Side-chain replacements in a nanobody against the toxin RelE

The target was the addiction module toxin RelE from Bdellovibrionales.

Target sequence: MRRIFIYSPLILKRLAEFAEPEDKARQIENELLNNPESGDVVPATGGVRKFRLPDEGRGKGKRGGIRVFFLDLPHVEKIHLLYLLRKGESTDLAADEKKLLRDLVLILKRESKP

Starting nanobody sequence: QVQLQESGGGLVQAGGSLRLSCAASGNISSIFFVGWYRQAPGKEREFVAGIFGEKPSSADSVKGRFTISRDNAKNTVYLQMNSLKPEDTAVYYCAALYYGSLSPYWGQGTQVTVSS

Computed backbone of the complex, before any changes:
């Protein structure tokens, strides 16, 4: 399975807050390459999904890892990495944040037409 | 914290033009998005046009009629609205979004009324 990963400025800023941002980004990409249908659908966003990863280091079994929000567009072989929430932040996006993601998704889908 | 001031709204006849301005001041570093939303009575606020980083984008409903531009020296974003229709009647809000945030800062809005 092939995908080009497109990082939004929103998630890039959040990734930069990690001790090893490149390692975290690779971890995200590997999870999605193994299962692009990973995680739960986020309602009212036009197709955004979310999944969890450990926040720091190589620890396992930690509660409240990061939540990564992404949009898979298989017809153009692209995965848009949109945003993330870190351990200790909200458990989910607020309604206004989901609405903003929906607006972004609509723009991305338009720009991704063959 | 960024401060946003809209101007240029008003009453215009259908087919006419208006130019909206959004001047940004205060903490403007690390703003990723600046642009325009609108809200008609009884409707949800909807995206109109904006600049995401360096890339302009607009809603399908206004493509070909509205043009967004930016003057970086003045920290001001403009919305040129041509071929206005009564359906464009709304309060137009400037919005700004910092990198890493999904929570926009909003201006106070400027009314645009398009009469038949």
């Amino acid at each position: 399975m092939r995908r080009i990963f497109i990082y939004s400025p929103l998630i890039l800023k959040r990734l930069a807050e990690f001790a090893e941002p490149e390692d975290k980004a690779r971890q995200i990409e590997n999870e999605l390459l193994n299962n692009p249908e990973s995680g739960d659908v986020v309602p009212a966003t036009g197709g955004v999904r979310k999944f969890r990863l450990p926040d720091e280091g190589r620890g396992k079994g930690k509660r409240g890892g990061i939540r990564v929000f992404f949009l898979d567009l298989p017809h153009v072989e692209k995965i848009h990495l949109l945003y993330l929430l870190r351990k200790g932040e909200s458990t989910d996006l607020a309604a206004d944040e989901k609405k903003l993601l929906r607006d972004l998704v609509l723009i991305l889908k338009r720009e991704s037409k063959p | 914290q960024v401060q946003l001031q809209e101007s240029g709204g008003g009453l215009v006849q259908a087919g006419g033009s208006l130019r909206l301005s959004c001047a940004a001041s205060g903490n403007i570093s690390s703003i990723f998005f600046v642009g325009w939303y609108r809200q008609a009575p009884g409707k949800e606020r909807e995206f109109v046009a904006g600049i995401f980083g360096e890339k302009p984008s607009s809603a399908d409903s206004v493509k070909g009629r509205f043009t967004i531009s930016r003057d970086n020296a003045k920290n001001t974003v403009y919305l040129q609205m041509n071929s206005l229709k009564p359906e464009d009647t709304a309060v137009y809000y400037c919005a700004a979004l910092y990198y890493g945030s999904l929570s926009p800062y909003w201006g106070q809005g400027t009314q645009v009324t398009v009469s038949s």

All structures and binding effects described here were computed, and none was measured.

The first mutant, p.Phe32Tyr/p.Tyr99Trp, was predicted to impair binding relative to the starting design. Binder Phe32 in CDR1 had rested against target Pro9 and Leu10, and Tyr99 in CDR3 against target Pro9 and Lys13. The mutant could not be placed reliably, so its contacts were unknown. A new hydroxyl beside nonpolar residues or the bulkier indole may have fitted poorly against this target helix.

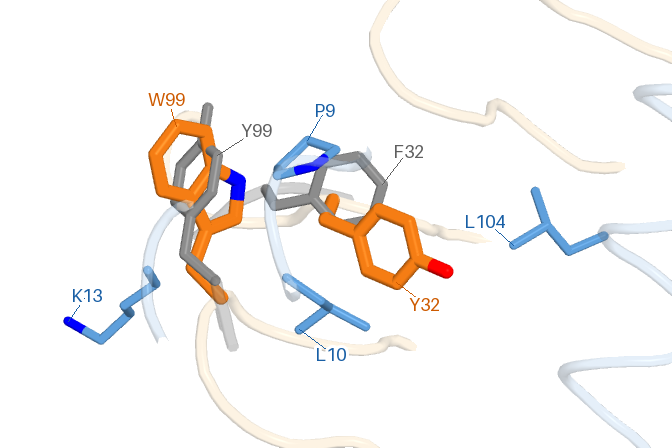
The p.Phe32Tyr/p.Tyr99Trp sites near target Pro9, Leu10 and Lys13, with old side chains gray, new ones orange and target residues blue. Only one of the repeated predictions is pictured each time, with dashes for its possible hydrogen bonds; the discussion ignores those that don't recur across predictions.

With p.Tyr99Phe alone, predicted affinity was far lower than that of the starting design. The replacement removed only the hydroxyl from the ring lying against target Pro9 and Lys13, yet no dependable binding mode remained. This suggested that a polar tip suited the position, although no hydrogen bond had been identified to explain so large a loss.

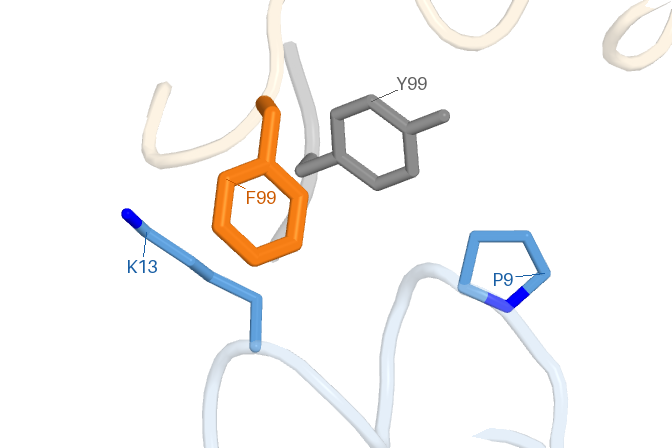
The p.Tyr99Phe replacement beside target Pro9 and Lys13.

In the p.Leu97Pro/p.Ser101Gly mutant, modelled recognition of RelE was much poorer. In the binder's CDR3, Leu97 had made a hydrophobic contact with target Leu100, while Ser101 only grazed target Leu10 and Tyr83. The new complex was uncertain. Proline restricts a backbone and glycine loosens it, so either could have disturbed the loop, besides the loss of the leucine side chain.

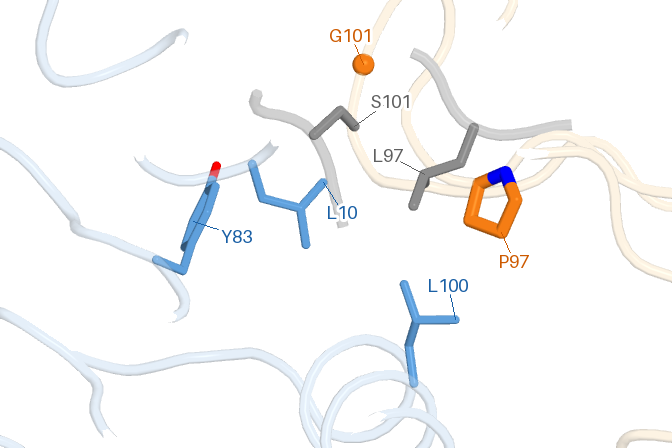
The p.Leu97Pro/p.Ser101Gly sites with target Leu10, Tyr83 and Leu100.

For p.Ala59Gly/p.Leu102Phe, the prediction was a probable impairment. Binder Ala59 in CDR2 had scarcely reached target Arg110, but Leu102 in CDR3 had nestled among target Leu10, Tyr83, Leu93, Glu97, Leu100 and Leu101. A rigid ring may have been too large for that mostly hydrophobic pocket, though without a trustworthy structure or a separate test the glycine could not be excluded.

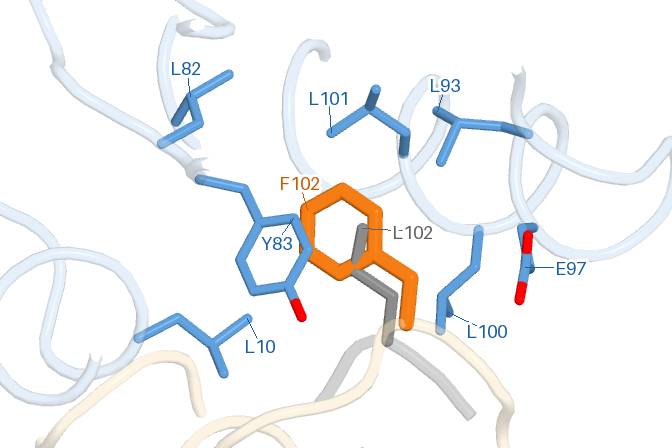
The p.Leu102Phe replacement among target Leu10, Tyr83, Leu93 and Leu101.

The p.Gly100Glu replacement was computed to impair binding severely. Gly100 in CDR3 had hydrogen-bonded through its backbone to target Tyr83, and the mutant found no convincing position on RelE. Target Lys13 and Arg14 lay nearby, but neighbouring positive charge does not guarantee a salt bridge. The carboxylate may have been awkwardly buried, or the loop may have changed shape.

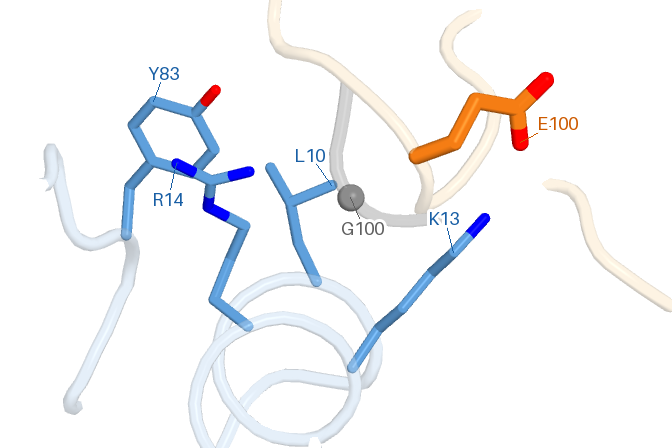
The p.Gly100Glu replacement near target Leu10, Lys13, Arg14 and Tyr83.

The expected affinity of p.Tyr99Lys/p.Gly100Tyr was far below that of the starting design, which remained the best design so far. The pair put a positive charge near target Lys13 and a large ring on the residue whose backbone had bonded to target Tyr83. No reliable complex emerged, so charge repulsion and an altered CDR3 shape were only possibilities.

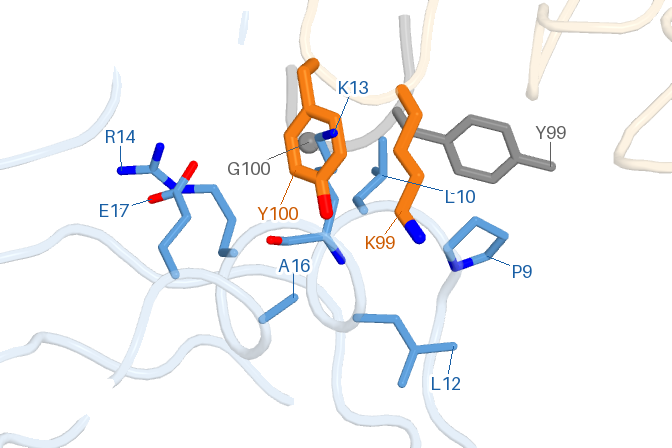
The p.Tyr99Lys/p.Gly100Tyr sites alongside target Pro9, Leu10, Lys13 and Arg14.

In the p.Phe33Tyr/p.Tyr99Glu mutant, predicted recognition was better. Phe33 in CDR1 had made no lasting contact, whereas Tyr33 lay against target Leu104 and Ile107. Binder Glu99 kept the contact with target Pro9 but not Lys13, so any attraction to that lysine stopped short of a salt bridge. Elsewhere, binder Phe52 gained target Pro9 and Leu108, binder Phe47 lost target Ile107, and binder Gly100 lost its bond to target Tyr83. Fuller coverage of the hydrophobic helix face plausibly helped, but neither replacement could be credited alone. Both were carried forward.

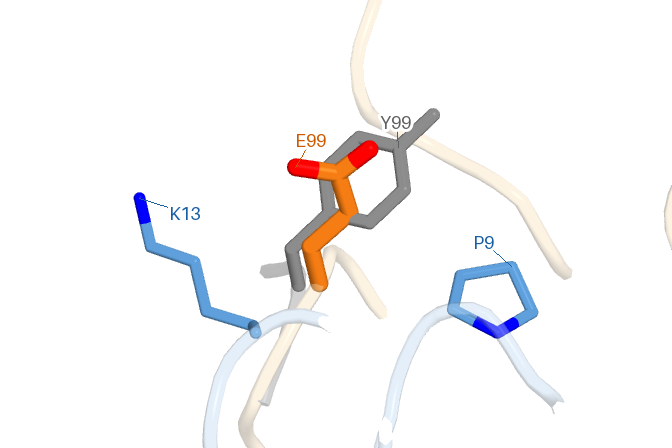
The p.Tyr99Glu replacement beside target Pro9 and Lys13.

Adding p.Gly50Trp to this new best design so far gave a predicted impairment. Gly50 in CDR2 had only brushed target Ile107, and the tryptophan pressed against target Asp103, Leu104 and Ile107. Binder Phe47 regained target Ile107, and hydrogen bonds formed from binder Ser57 to target Glu111 and from the binder's Gly100 backbone to target Tyr83. However, binder Tyr33 lost target Ile107, and framework Tyr37 and Phe47 lost their packing against target Asp103. The indole seemed to gain its contacts at the expense of well-placed neighbours.

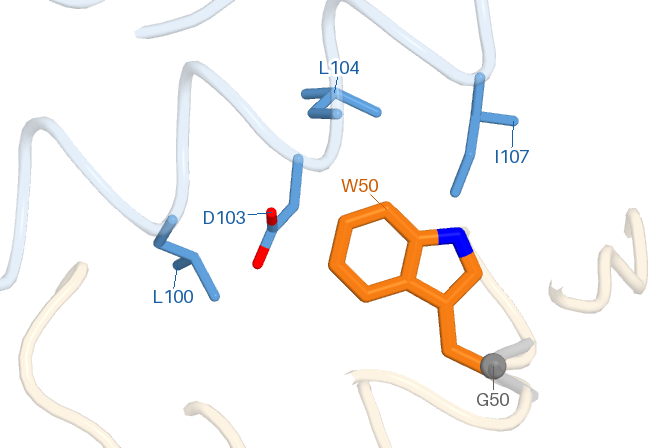
The p.Gly50Trp replacement with target Leu100, Asp103, Leu104 and Ile107.

The p.Leu102Asn/p.Pro104Ser pair was predicted to weaken binding. In CDR3, Leu102 had filled the pocket formed by target Leu10, Tyr83, Leu93, Glu97 and Leu101, and Pro104 had leaned on target Leu100. The mutant's placement was unresolved. Both replacements put polar groups where nonpolar surfaces had met, which probably sacrificed hydrophobic burial.

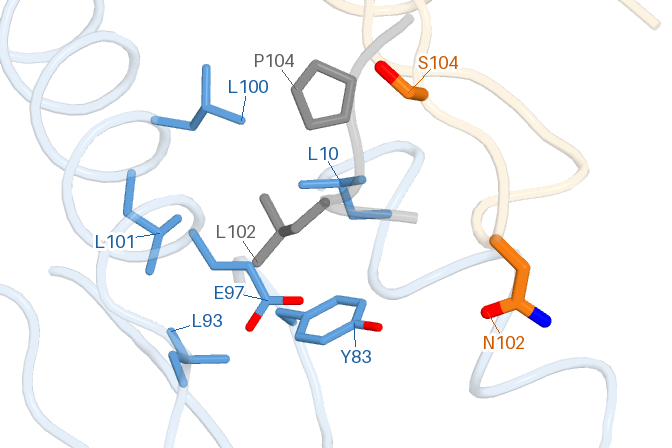
The p.Leu102Asn/p.Pro104Ser sites among target Leu10, Tyr83, Leu93 and Leu100.

For p.Phe32Leu/p.Gly53Tyr, computed affinity was much lower than for the best design so far. Binder Phe32 had covered target Pro9 and Leu10, while Gly53 in CDR2 had no stable partner. No clear binding mode survived. Leucine may have covered the proline less well than a flat ring, or tyrosine may have strained CDR2.

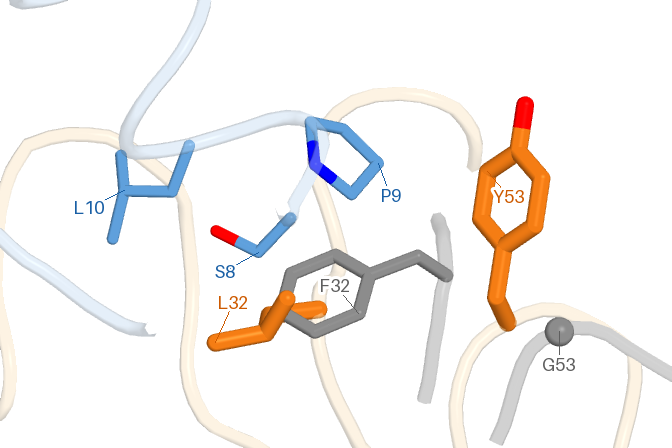
The p.Phe32Leu/p.Gly53Tyr sites near target Ser8, Pro9 and Leu10.

In the p.Phe32Leu/p.Phe52Tyr mutant, modelled recognition was far poorer. Both binder rings had met target Pro9, and Phe52 in CDR2 also reached target Leu104, Ile107 and Leu108. The new contacts could not be established. Sharing p.Phe32Leu with the previous mutant cast suspicion on that replacement, but it had not been tested alone.

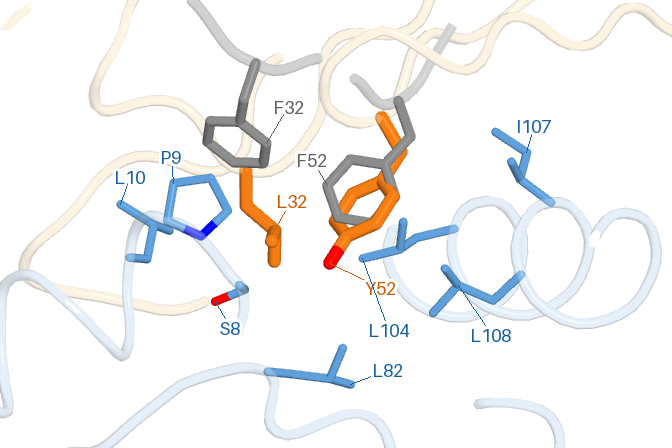
The p.Phe32Leu/p.Phe52Tyr sites with target Pro9, Leu10, Ile107 and Leu108.

For p.Gly53Tyr/p.Leu102Asn, the calculation pointed to a large impairment. Binder Gly53 had no steady contact to lose, whereas Leu102 had occupied the pocket around target Leu10 and Tyr83. An amide probably suited that pocket poorly, and losing the glycine may have added a backbone penalty, but the complex was too uncertain to confirm either idea.

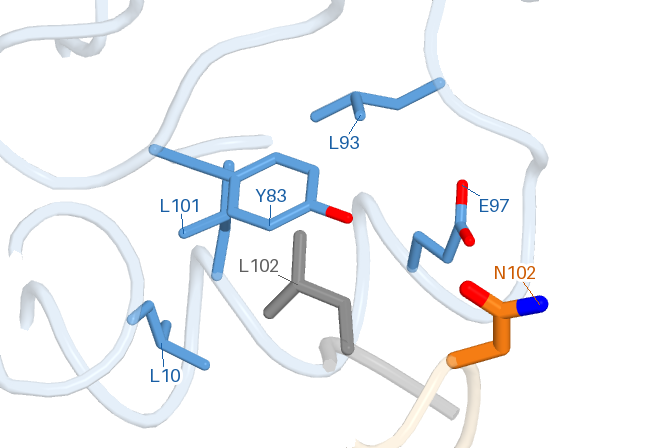
The p.Leu102Asn replacement among target Leu10, Tyr83, Leu93, Glu97 and Leu101.

The p.Ser57Met/p.Gly100Met pair was expected to weaken binding greatly. Ser57 in CDR2 had sat against target Ile107 and hydrogen-bonded to target Arg110, while binder Gly100 skimmed target Pro9, Leu10, Lys13, Arg14 and Tyr83. The mutant had no settled orientation. Long side chains at both close approaches may have been hard to accommodate, though their separate effects were unknown.

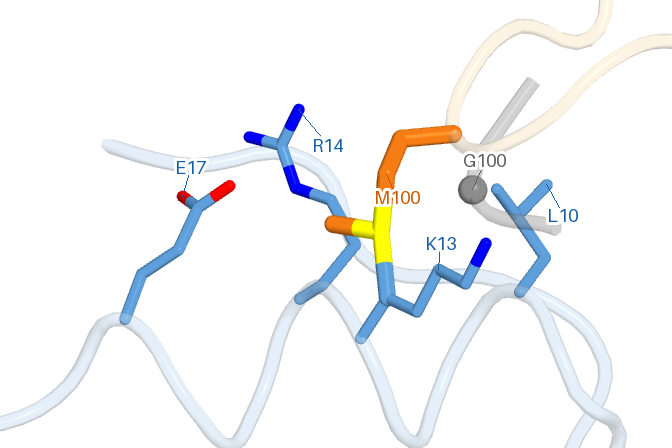
The p.Gly100Met replacement near target Leu10, Lys13, Arg14 and Glu17.

With p.Pro56Thr, predicted affinity was far higher than that of the best design so far. Pro56 in CDR2 had made no consistent contact, and threonine only just reached target Ile107. Binder Gly100 gained a backbone-to-backbone hydrogen bond with target Pro9, while binder Phe52 lost target Leu104. The local contacts did not explain the size of the gain; releasing the proline's constraint may have let the nanobody seat itself better. The replacement was kept.

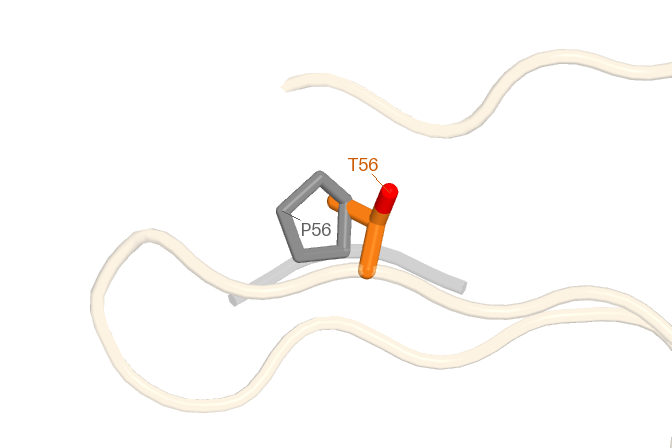
The p.Pro56Thr replacement, with no target residue close enough to be drawn.

In the p.Phe52Tyr/p.Ser57Ala mutant, computed recognition was better. Binder Tyr52 retained the ring's contacts with target Pro9, Ile107 and Leu108. Binder Ala57 gave up the serine's hydrogen bond to target Arg110 and tucked against target Leu106, Ile107 and Arg110, while binder Lys55 lost its salt bridge to target Glu111. Nonpolar packing apparently outweighed the lost polar interactions, though the credit could not be divided. Tyr52 was evidently acceptable here, despite its earlier showing alongside p.Phe32Leu. Both replacements were carried forward.

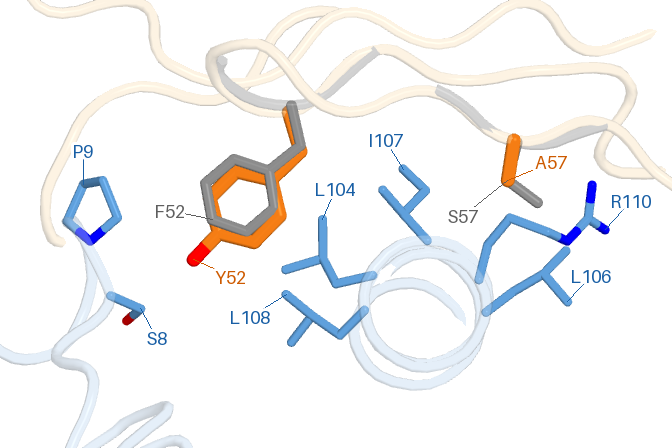
The p.Phe52Tyr/p.Ser57Ala sites with target Pro9, Leu106, Ile107, Leu108 and Arg110.

For p.Gly50His/p.Tyr52Gln, the prediction was a severe impairment. Binder Gly50 had lain just within reach of target Ile107, and Tyr52 had bridged target Pro9, Ile107 and Leu108. No credible complex was found. Glutamine removed an aromatic surface from a hydrophobic patch, and histidine may have crowded its neighbours as tryptophan seemed to.

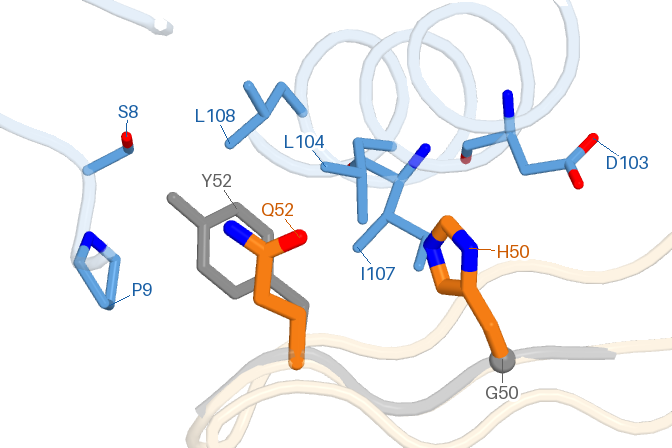
The p.Gly50His/p.Tyr52Gln sites near target Pro9, Asp103, Ile107 and Leu108.

The p.Phe32Ile/p.Gly100Trp pair was predicted to make little difference to binding. Binder Ile32 preserved the contacts with target Pro9 and Leu10. Binder Trp100 lacked the glycine's backbone bond to target Pro9 and only lightly touched target Leu10, Lys13 and Tyr83. Meanwhile, binder Tyr52 gained target Leu104, and binder Glu99 traded its contact with target Pro9 for a salt bridge to Lys13. Gains and losses may have cancelled, so neither a ring at 32 nor glycine at 100 appeared indispensable in this combination. The pair was not kept.

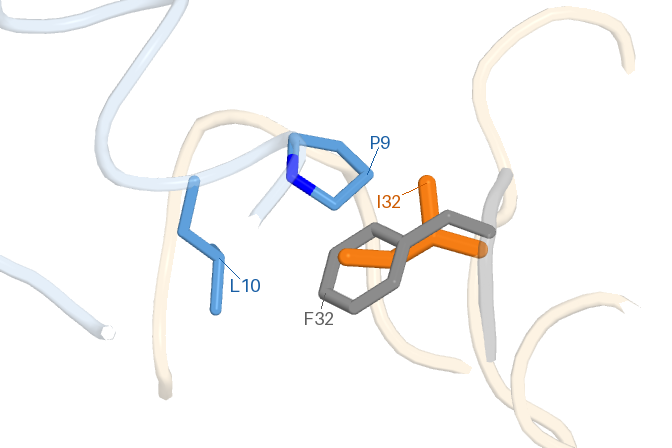
The p.Phe32Ile replacement beside target Pro9 and Leu10.

The best design overall was p.Phe33Tyr/p.Phe52Tyr/p.Pro56Thr/p.Ser57Ala/p.Tyr99Glu. It had a confidently modelled interface and was predicted to bind far better than the starting nanobody.

Final sequence: QVQLQESGGGLVQAGGSLRLSCAASGNISSIFYVGWYRQAPGKEREFVAGIYGEKTASADSVKGRFTISRDNAKNTVYLQMNSLKPEDTAVYYCAALYEGSLSPYWGQGTQVTVSS

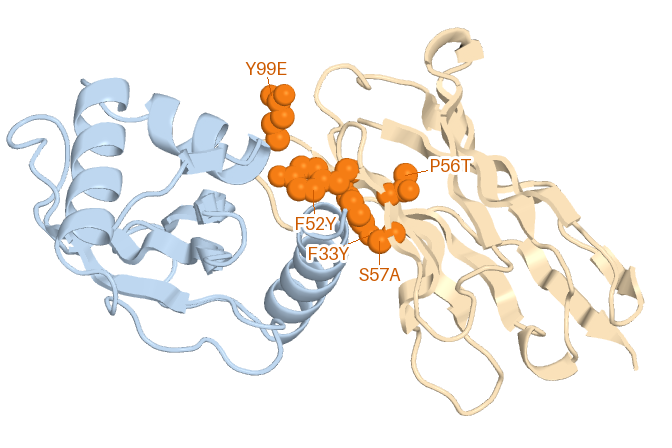
The whole final complex, with the target pale blue, the binder pale orange and side chains that differ from the start as orange spheres.

The predictions favored a binder that covered the hydrophobic helical surfaces of RelE, around Pro9 and Leu10 and from Leu100 to Leu108. Binder Phe32 covered the first patch, Tyr33 met target Leu104 and Ile107, and an aromatic ring at binder position 52 spanned both patches. In CDR3, they favored leucine at 102 for the pocket by target Leu10 and Tyr83, with nonpolar Leu97 and Pro104 against target Leu100. Framework Tyr37 and Phe47 flanked target Asp103, the tyrosine adding a hydrogen bond, while the backbones of binder Ser58 and Gly100 bonded to target Arg110 and Pro9, respectively.

Around that core, the predictions favored threonine over proline at binder position 56, the only gain traced to a single replacement. They also favored a small residue at 57, glycine at 50 and 53, and glutamate at 99 together with Tyr33. Taken singly, the replacements they disfavored were tryptophan at 50, phenylalanine at 99 and glutamate at 100. On the weaker evidence of paired replacements, they also argued against leucine at 32, glutamine at 52, proline at 97, lysine at 99, and asparagine or phenylalanine at 102.